Substitutions in a minibinder against a DUF3788 family protein

The target is a DUF3788 family protein from Bacillota.

Target sequence: MQWSDLYSKENEPTEEQIRQFVAVPYWNELTVYLQQTYQIQPKLFYSGCRMDAGNWLGWNVNYKKSGKSICTLYPKEGYFVALIPVGSKEIDEAELLMPHLTAYTQKIFGQTTLGHYGKSLALEITSESILQDVKVLTALRVDTKLN

Starting binder: ETTATADPNTNNATLRVDGEEFPVHREPDPDMVRFVGEAPEGYEDEVAAALRKAFGISEADPLFFEERR

Computed backbone of the complex, before any changes:
């Protein structure tokens, strides 16, 4: 069942419905971590984007702090995608962090196109170790010394 | 026909889709290209192309168009 088929633009999901669809503990662990660590609340948006085989289609959960996106979470059946911006000023430190992160995250970082604004890493959260990588990358995003 | 006109003094733009106008706001995030607004279903690619043209955004940078109810 595709996420966007279940919750159309006119049918915004509740937090419980998202948790039930994603059905892994990493969702709650990350959302609680982000809200408590950075003192932020989620905002839900709907995307009609069909690019990248529809990976971005449907309702998503955005976290911002001080006008900057920390990450955006895309529900999937049995996992989720965390989209994490690495700004142009943060690229060098992110490169220094890569040897300490999972091979999966290193692969995604290397494969992601560097644009004018940096990179936006799309990580599939399928394990606790990948979830820990997300925590590291969001911390880099929030660190004012690196902006 | 889908076009976009950026307001040079703000983060706002106007989308025109087949003669109908839709307001769009560009998020001020310095590290993402993200727009919030509404558009007719089925015009997602045309909307993205129009916004890239209006704001000078290359294909190397992902563009996100989001709606909020």
């Amino acid at each position: 069942m595709q996420w966007s088929d279940l919750y159309s633009k006119e049918n915004e999901p509740t937090e419980e419905q998202i948790r039930q669809f994603v059905a892994v503990p990493y969702w709650n662990e990350l959302t609680v971590y982000l809200q408590q660590t950075y003192q932020i609340q989620p905002k839900l948006f709907y995307s009609g984007c069909r690019m990248d085989a529809g990976n971005w289609l449907g309702w998503n959960v955005n976290y911002k702090k001080s006008g900057k996106s920390i990450c955006t979470l895309y529900p999937k059946e049995g996992y989720f995608v965390a989209l994490i911006p690495v700004g142009s000023k943060e690229i060098d430190e992110a490169e220094l962090l890569m040897p300490h992160l999972t091979a999966y995250t290193q692969k995604i970082f290397g494969q992601t196109t560097l644009g004018h604004y940096g990179k936006s890493l799309a990580l599939e959260i399928t394990s606790e170790s990948i979830l820990q990588d997300v925590k590291v990358l969001t911390a880099l995003r929030v660190d004012t010394k690196l902006n | 026909e889908t076009t976009a006109t950026a307001d040079p003094n703000t983060n706002n733009a106007t989308l025109r889709v087949d003669g109908e106008e839709f307001p769009v706001h560009r998020e001020p995030d310095p590290d993402m290209v993200r727009f919030v607004g509404e558009a007719p279903e089925g015009y997602e690619d045309e909307v993205a192309a129009a916004l890239r043209k209006a704001f000078g955004i290359s294909e190397a940078d992902p563009l996100f168009f989001e709606e909020r109810r």

All structures and binding effects here are computational predictions; none was measured in an experiment.

1. Ala60Leu + Glu66Gln is predicted to impair binding severely relative to the starting design, the current lead. The binder's Glu66, on a strand, lies against target Phe45 and hydrogen-bonds to Asn60, while its loop residue Ala60 only grazes target Thr113 and Gly115. The variant cannot be placed reliably, and either the lost charge or the larger loop residue could be responsible.

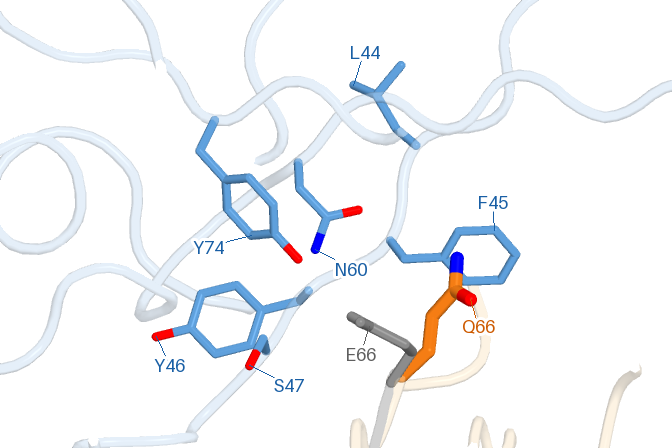
Glu66Gln overlaid on the lead's pose near target Phe45 and Asn60, with the old side chain gray, the new one orange and target residues blue. Only one of the repeated predictions is pictured each time, with dashes for its possible hydrogen bonds; the text goes by what most predictions agree on, which may be fewer bonds.

2. With Phe64Tyr + Glu66Gln, predicted affinity falls sharply. The binder's strand residue Phe64 rests on target Leu83, a hydrophobic contact where an added hydroxyl may be costly to bury. No dependable complex emerges, and the shared Glu66Gln could account for both this loss and the previous one.

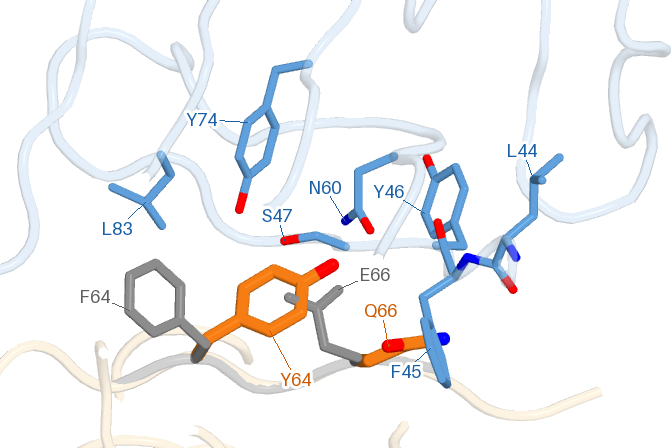
Phe64Tyr + Glu66Gln superimposed on the lead's pose, with target Phe45, Asn60 and Leu83.

3. Pro8Ala + Glu66Leu brings a predicted loss. The binder's loop residue Pro8 has no steady contact with the target, which directs suspicion toward position 66. Leucine might still cover target Phe45, but its side chain cannot hydrogen-bond to Asn60. Its actual contacts are uncertain.

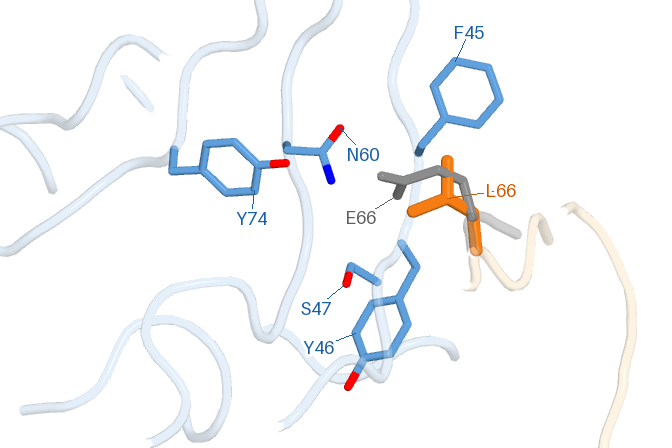
Glu66Leu beside target Phe45, Asn60 and Tyr74.

4. Asp31His + Val36Lys is much less likely to bind, by the model. In the lead, loop residue Asp31 touches target Gly87 and forms a salt bridge with Arg141, while strand residue Val36 meets target Phe45. The variant has no clear placement, but histidine probably gives up the bridge, and lysine brings charge to a nonpolar contact.

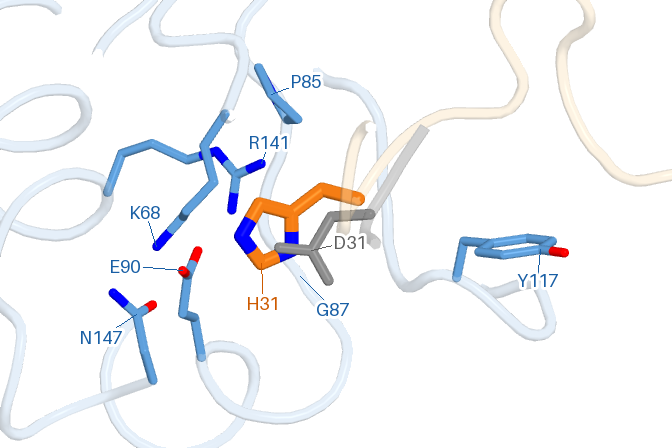
Asp31His laid onto the lead's pose among target Gly87, Glu90 and Arg141.

5. Met32Trp + Arg34Val is predicted to diminish binding greatly. The binder's loop residue Met32 sits against target Pro85, and its strand residue Arg34 brushes target Asn62, Ser69 and Thr72. A rigid indole may not fit where flexible methionine does, and valine lacks arginine's polar reach, though the modelled complex is too uncertain to confirm either idea.

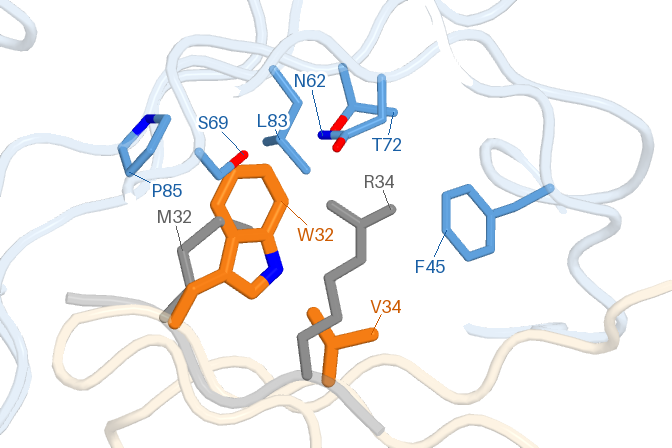
Met32Trp + Arg34Val with target Asn62, Ser69, Thr72 and Pro85.

6. For Val33Trp + Glu66Ala, predicted affinity falls. The binder's Val33, on a strand, leans on target Tyr117, where tryptophan could be too bulky. Alanine at 66 removes the group that bonds to target Asn60 and much of the surface available to Phe45. The new contacts remain unresolved.

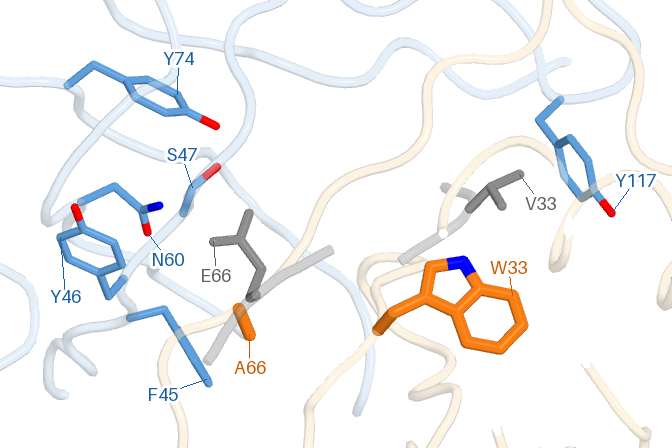
Val33Trp + Glu66Ala overlaid on the lead's pose, with target Phe45, Asn60 and Tyr117.

7. Asn9Lys + Ala60Asn is predicted to impair binding. Both positions lie in binder loops: Asn9 makes no lasting contact, and Ala60 only skims target Thr113 and Gly115. The variant has no well-defined pose, and these sparse contacts do not explain the loss.

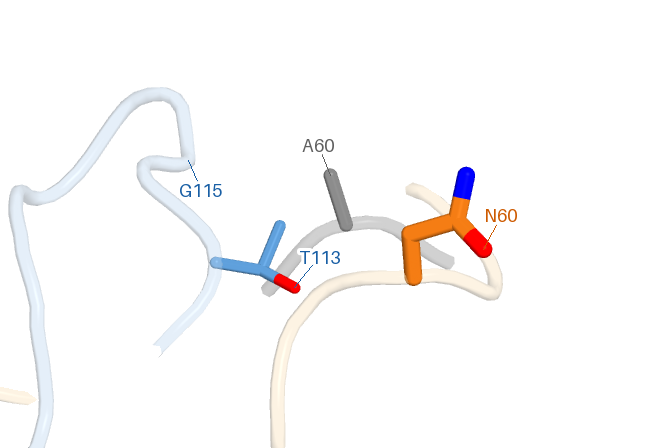
Ala60Asn superimposed on the lead's pose beside target Thr113 and Gly115.

8. Glu44Asp + Asp61Leu gives a large predicted loss. The binder's loop residue Asp61 nestles against target Gly115, His116 and Tyr117, hydrogen-bonding to the backbone of the latter two. Leucine's side chain cannot make such bonds. Shortening the binder's helix residue Glu44 may also loosen its contact with target Gly48, but there is no trustworthy pose to check.

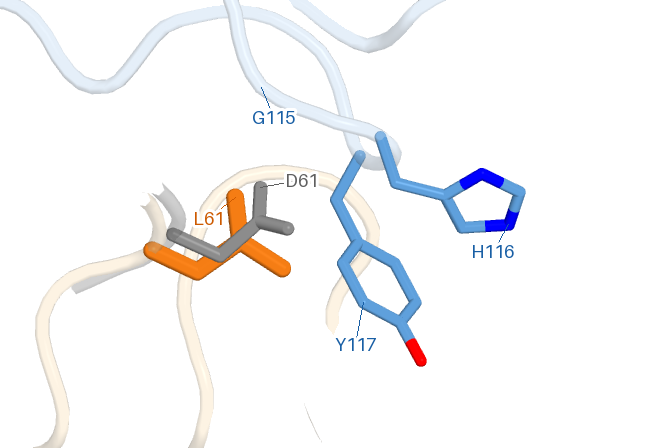
Asp61Leu laid onto the lead's pose against target Gly115, His116 and Tyr117.

9. Val36Ile + Glu67Met is predicted to improve binding, and this variant becomes the current lead. Ile36 keeps the contact with target Phe45 and offers a little more hydrophobic surface. At strand position 67, methionine trades a salt bridge with target Lys9 for packing against Lys9 and Tyr46, while the backbone hydrogen bond to Tyr46 persists. The binder's Glu38 now pairs with Lys9, although its Asp29 stops touching target Lys68. Added packing with a replacement salt bridge may explain the gain, but neither substitution can be credited alone.

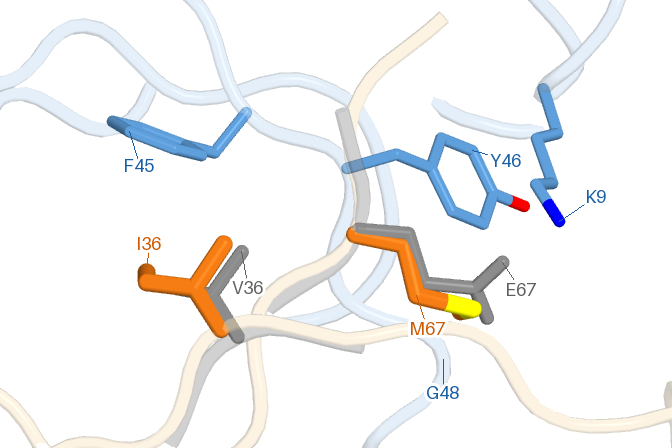
Val36Ile + Glu67Met with target Lys9, Phe45 and Tyr46.

10. With Glu44Arg + Asp61Asn, predicted affinity drops far below that of the new lead. Asparagine is close to aspartate in size but neutral, so it may hold the backbone of target His116 and Tyr117 less firmly. Arginine also reverses the charge beside target Gly48. No reliable placement emerges, and the two effects cannot be separated.

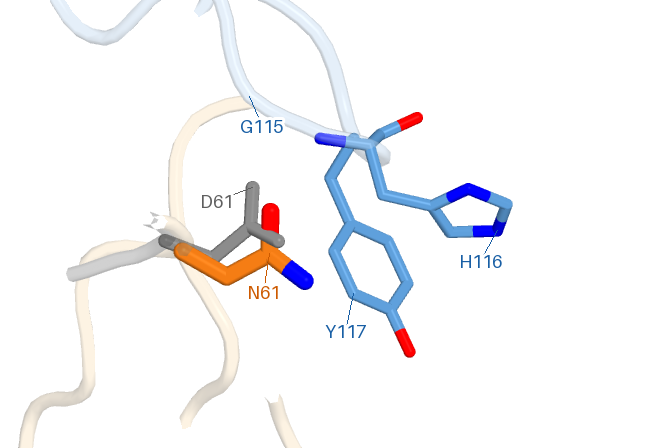
Asp61Asn overlaid on the lead's pose near target Gly115, His116 and Tyr117.

11. Asp31Lys + Glu66Tyr is predicted to diminish binding sharply. Lysine puts a positive charge where the lead pairs with target Arg141, and tyrosine puts a large ring where a carboxylate bonds to target Asn60. Repulsion and crowding are plausible, though the variant's binding mode is unclear.

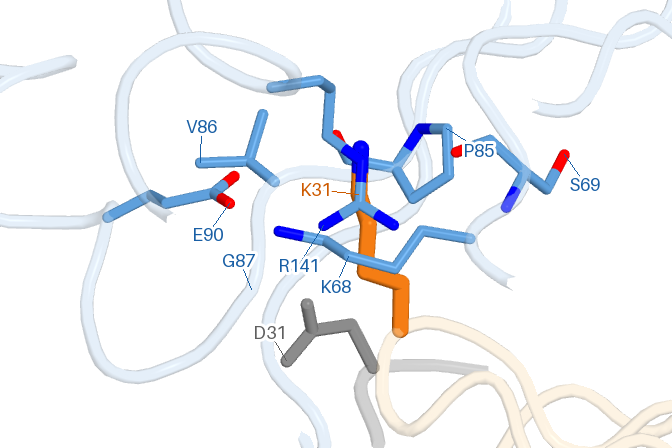
Asp31Lys superimposed on the lead's pose, with target Lys68, Glu90 and Arg141.

12. Asp31Ile + Met32Tyr produces a steep predicted loss. Isoleucine removes a negative charge near target Glu90, which might seem helpful, but it cannot form the salt bridge to Arg141. Tyrosine may also fit target Pro85 less well than methionine. The altered loop's contacts cannot be assigned with confidence.

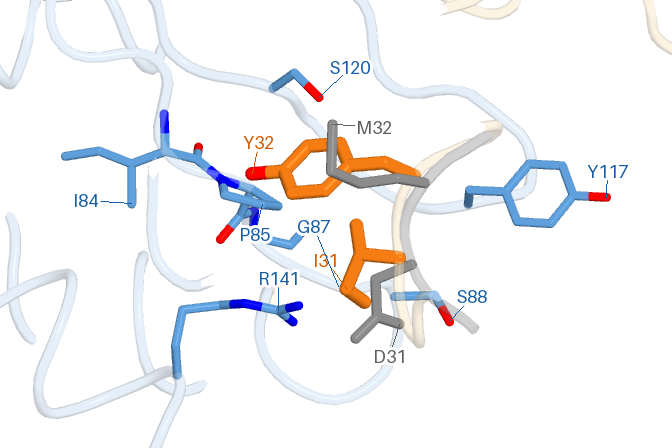
Asp31Ile + Met32Tyr laid onto the lead's pose by target Pro85, Gly87 and Arg141.

13. Pro30Asp + Met67Asp is far less likely to bind, by the model. Asp67 forms a salt bridge with target Lys9 and keeps the backbone bond to Tyr46, but loses methionine's packing on that tyrosine. Loop position 30 only brushes target Tyr117, before and after. Elsewhere, binder Asp29 loses its bridge to target Arg141, binder Arg34 exchanges its Phe45 contact and Asn62 hydrogen bond for a bond to target Thr72, and binder Glu66 gains contact with target Ser47. The new interactions apparently do not repay those lost.

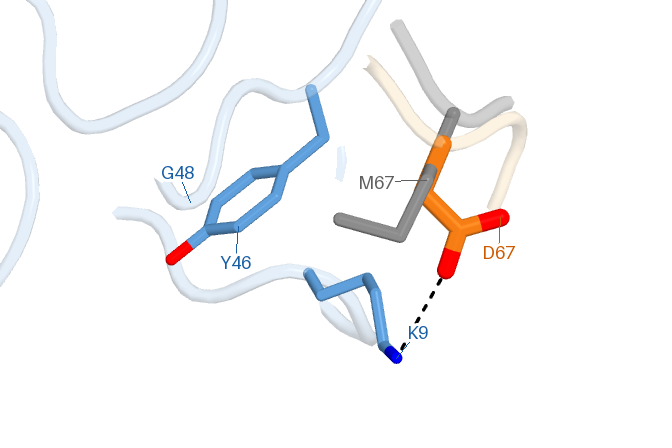
Met67Asp beside target Lys9, Tyr46 and Gly48.

14. Glu27Ser + Ile57Tyr is predicted to impair binding heavily. Both are binder loop positions: Glu27 forms a salt bridge with target Lys64, whereas Ile57 scarcely reaches target Tyr117. Short, neutral serine cannot replace that bridge, although without a settled pose the bulkier tyrosine is also a suspect.

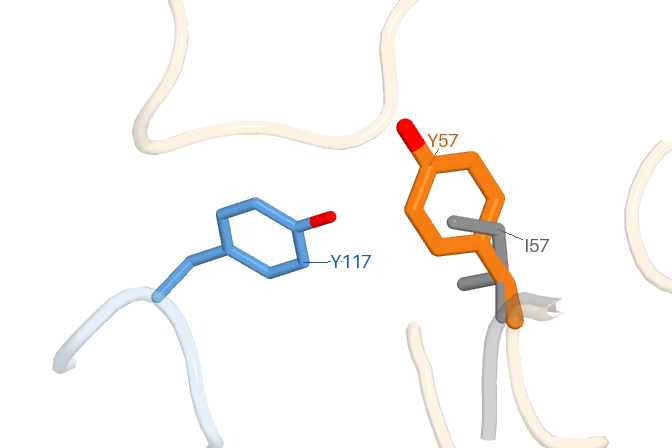
Ile57Tyr overlaid on the lead's pose next to target Tyr117.

15. For Asp31His + Phe65Leu, predicted affinity falls steeply. The binder's strand residue Phe65 has only glancing contact with target Tyr46 and Ser47, though it could support the binder's own fold. The new arrangement is uncertain, but another loss involving Asp31 suggests that its pairing with target Arg141 matters.

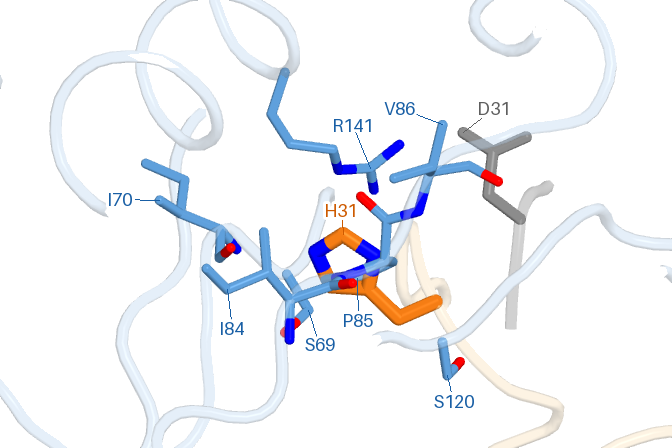
Asp31His superimposed on the lead's pose near target Ser69, Pro85 and Arg141.

16. Arg34Val + Met67Arg leads to a large predicted loss. In the current lead, Arg34 lies against target Phe45 and Asn62 and hydrogen-bonds to the latter, which valine's side chain cannot do. Arginine at 67 may be repelled by target Lys9. Both explanations are tentative, since the variant has no convincing placement.

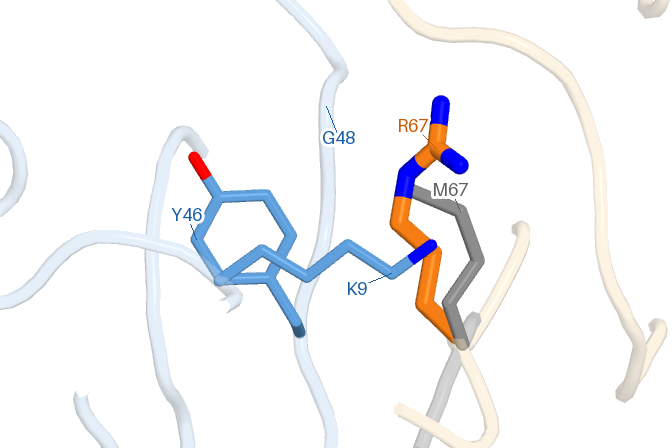
Met67Arg laid onto the lead's pose, with target Lys9 and Tyr46.

17. Glu66Tyr + Met67Glu is predicted to diminish binding greatly. Restoring glutamate at 67 probably sacrifices the packing on target Tyr46, while tyrosine may disrupt the hydrogen bond to target Asn60. The pose is unresolved, and with neighbors changed together this is no clean test of Met67.

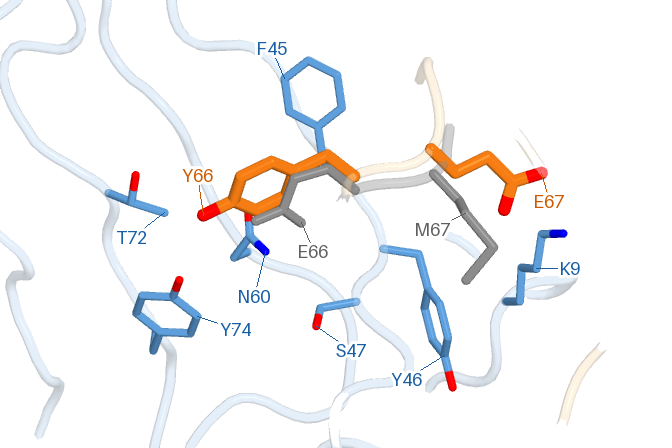
Glu66Tyr + Met67Glu overlaid on the lead's pose among target Lys9, Phe45, Tyr46 and Asn60.

18. With Pro28Asn + Glu44Gln, predicted affinity rises, making this the current lead. On the binder's helix, Gln44 keeps the contact with target Gly48 and extends it to Cys49. Loop position 28 has no steady contact in either form, yet nearby Asp29 and Pro30 now rest against target Lys68. Binder Arg34 loses its contact with target Phe45 and its bond to Asn62, so these seem dispensable. The neutral amide may fit better, or removing proline may let the loop settle; their contributions are not isolated.

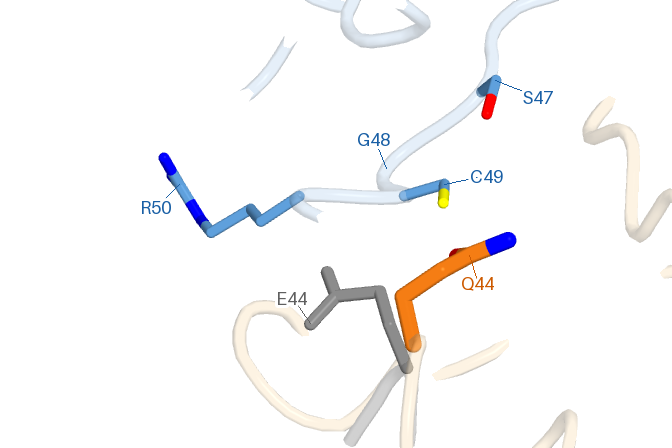
Glu44Gln with target Ser47, Gly48, Cys49 and Arg50.

The best design is variant 18, which carries Pro28Asn + Val36Ile + Glu44Gln + Glu67Met. It shows a large predicted gain over the start, and its interface is modelled with confidence.

Final binder: ETTATADPNTNNATLRVDGEEFPVHRENDPDMVRFIGEAPEGYQDEVAAALRKAFGISEADPLFFEMRR

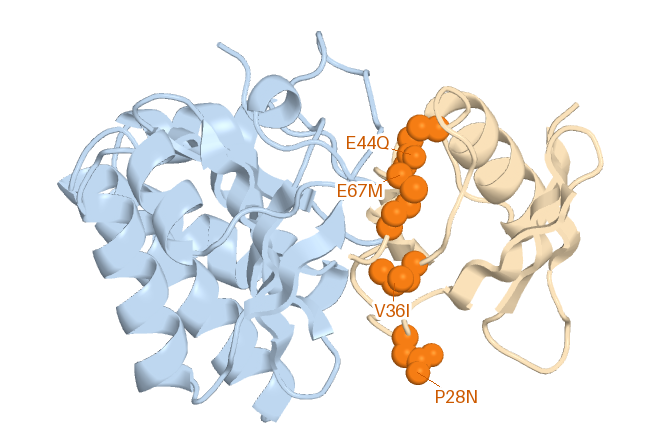
The whole final complex, with the target pale blue, the binder pale orange and the side chains that differ from the start as orange spheres.

The predictions favor a binder that keeps acidic side chains where they have specific partners: Glu27 with target Lys64, Asp29 and Asp31 with target Arg141, Glu38 with target Lys9, Asp61 with the backbone of target His116 and Tyr117, and Glu66 with target Asn60. Further hydrogen bonds join binder Arg26 to target Tyr117, binder Asp29 to the backbone of target Ser69, and the binder's backbone at 67 to that of target Tyr46.

Around these polar contacts, they favor well-fitted nonpolar side chains: Met32 on target Pro85, Val33 on target Tyr117, Ile36 on target Phe45, Phe64 on target Leu83, and Met67 along target Lys9 and Tyr46. Neutral Gln44 beside target Gly48 and Cys49 is favored in combination with binder Asn28.

They argue against replacing the binder's acids at 27, 31, 61 or 66, adding large aromatics at 32 or 33, putting valine at 34, or placing charge at 36 or 67, even where a salt bridge can form. Because every variant pairs two substitutions, each of these preferences remains an inference.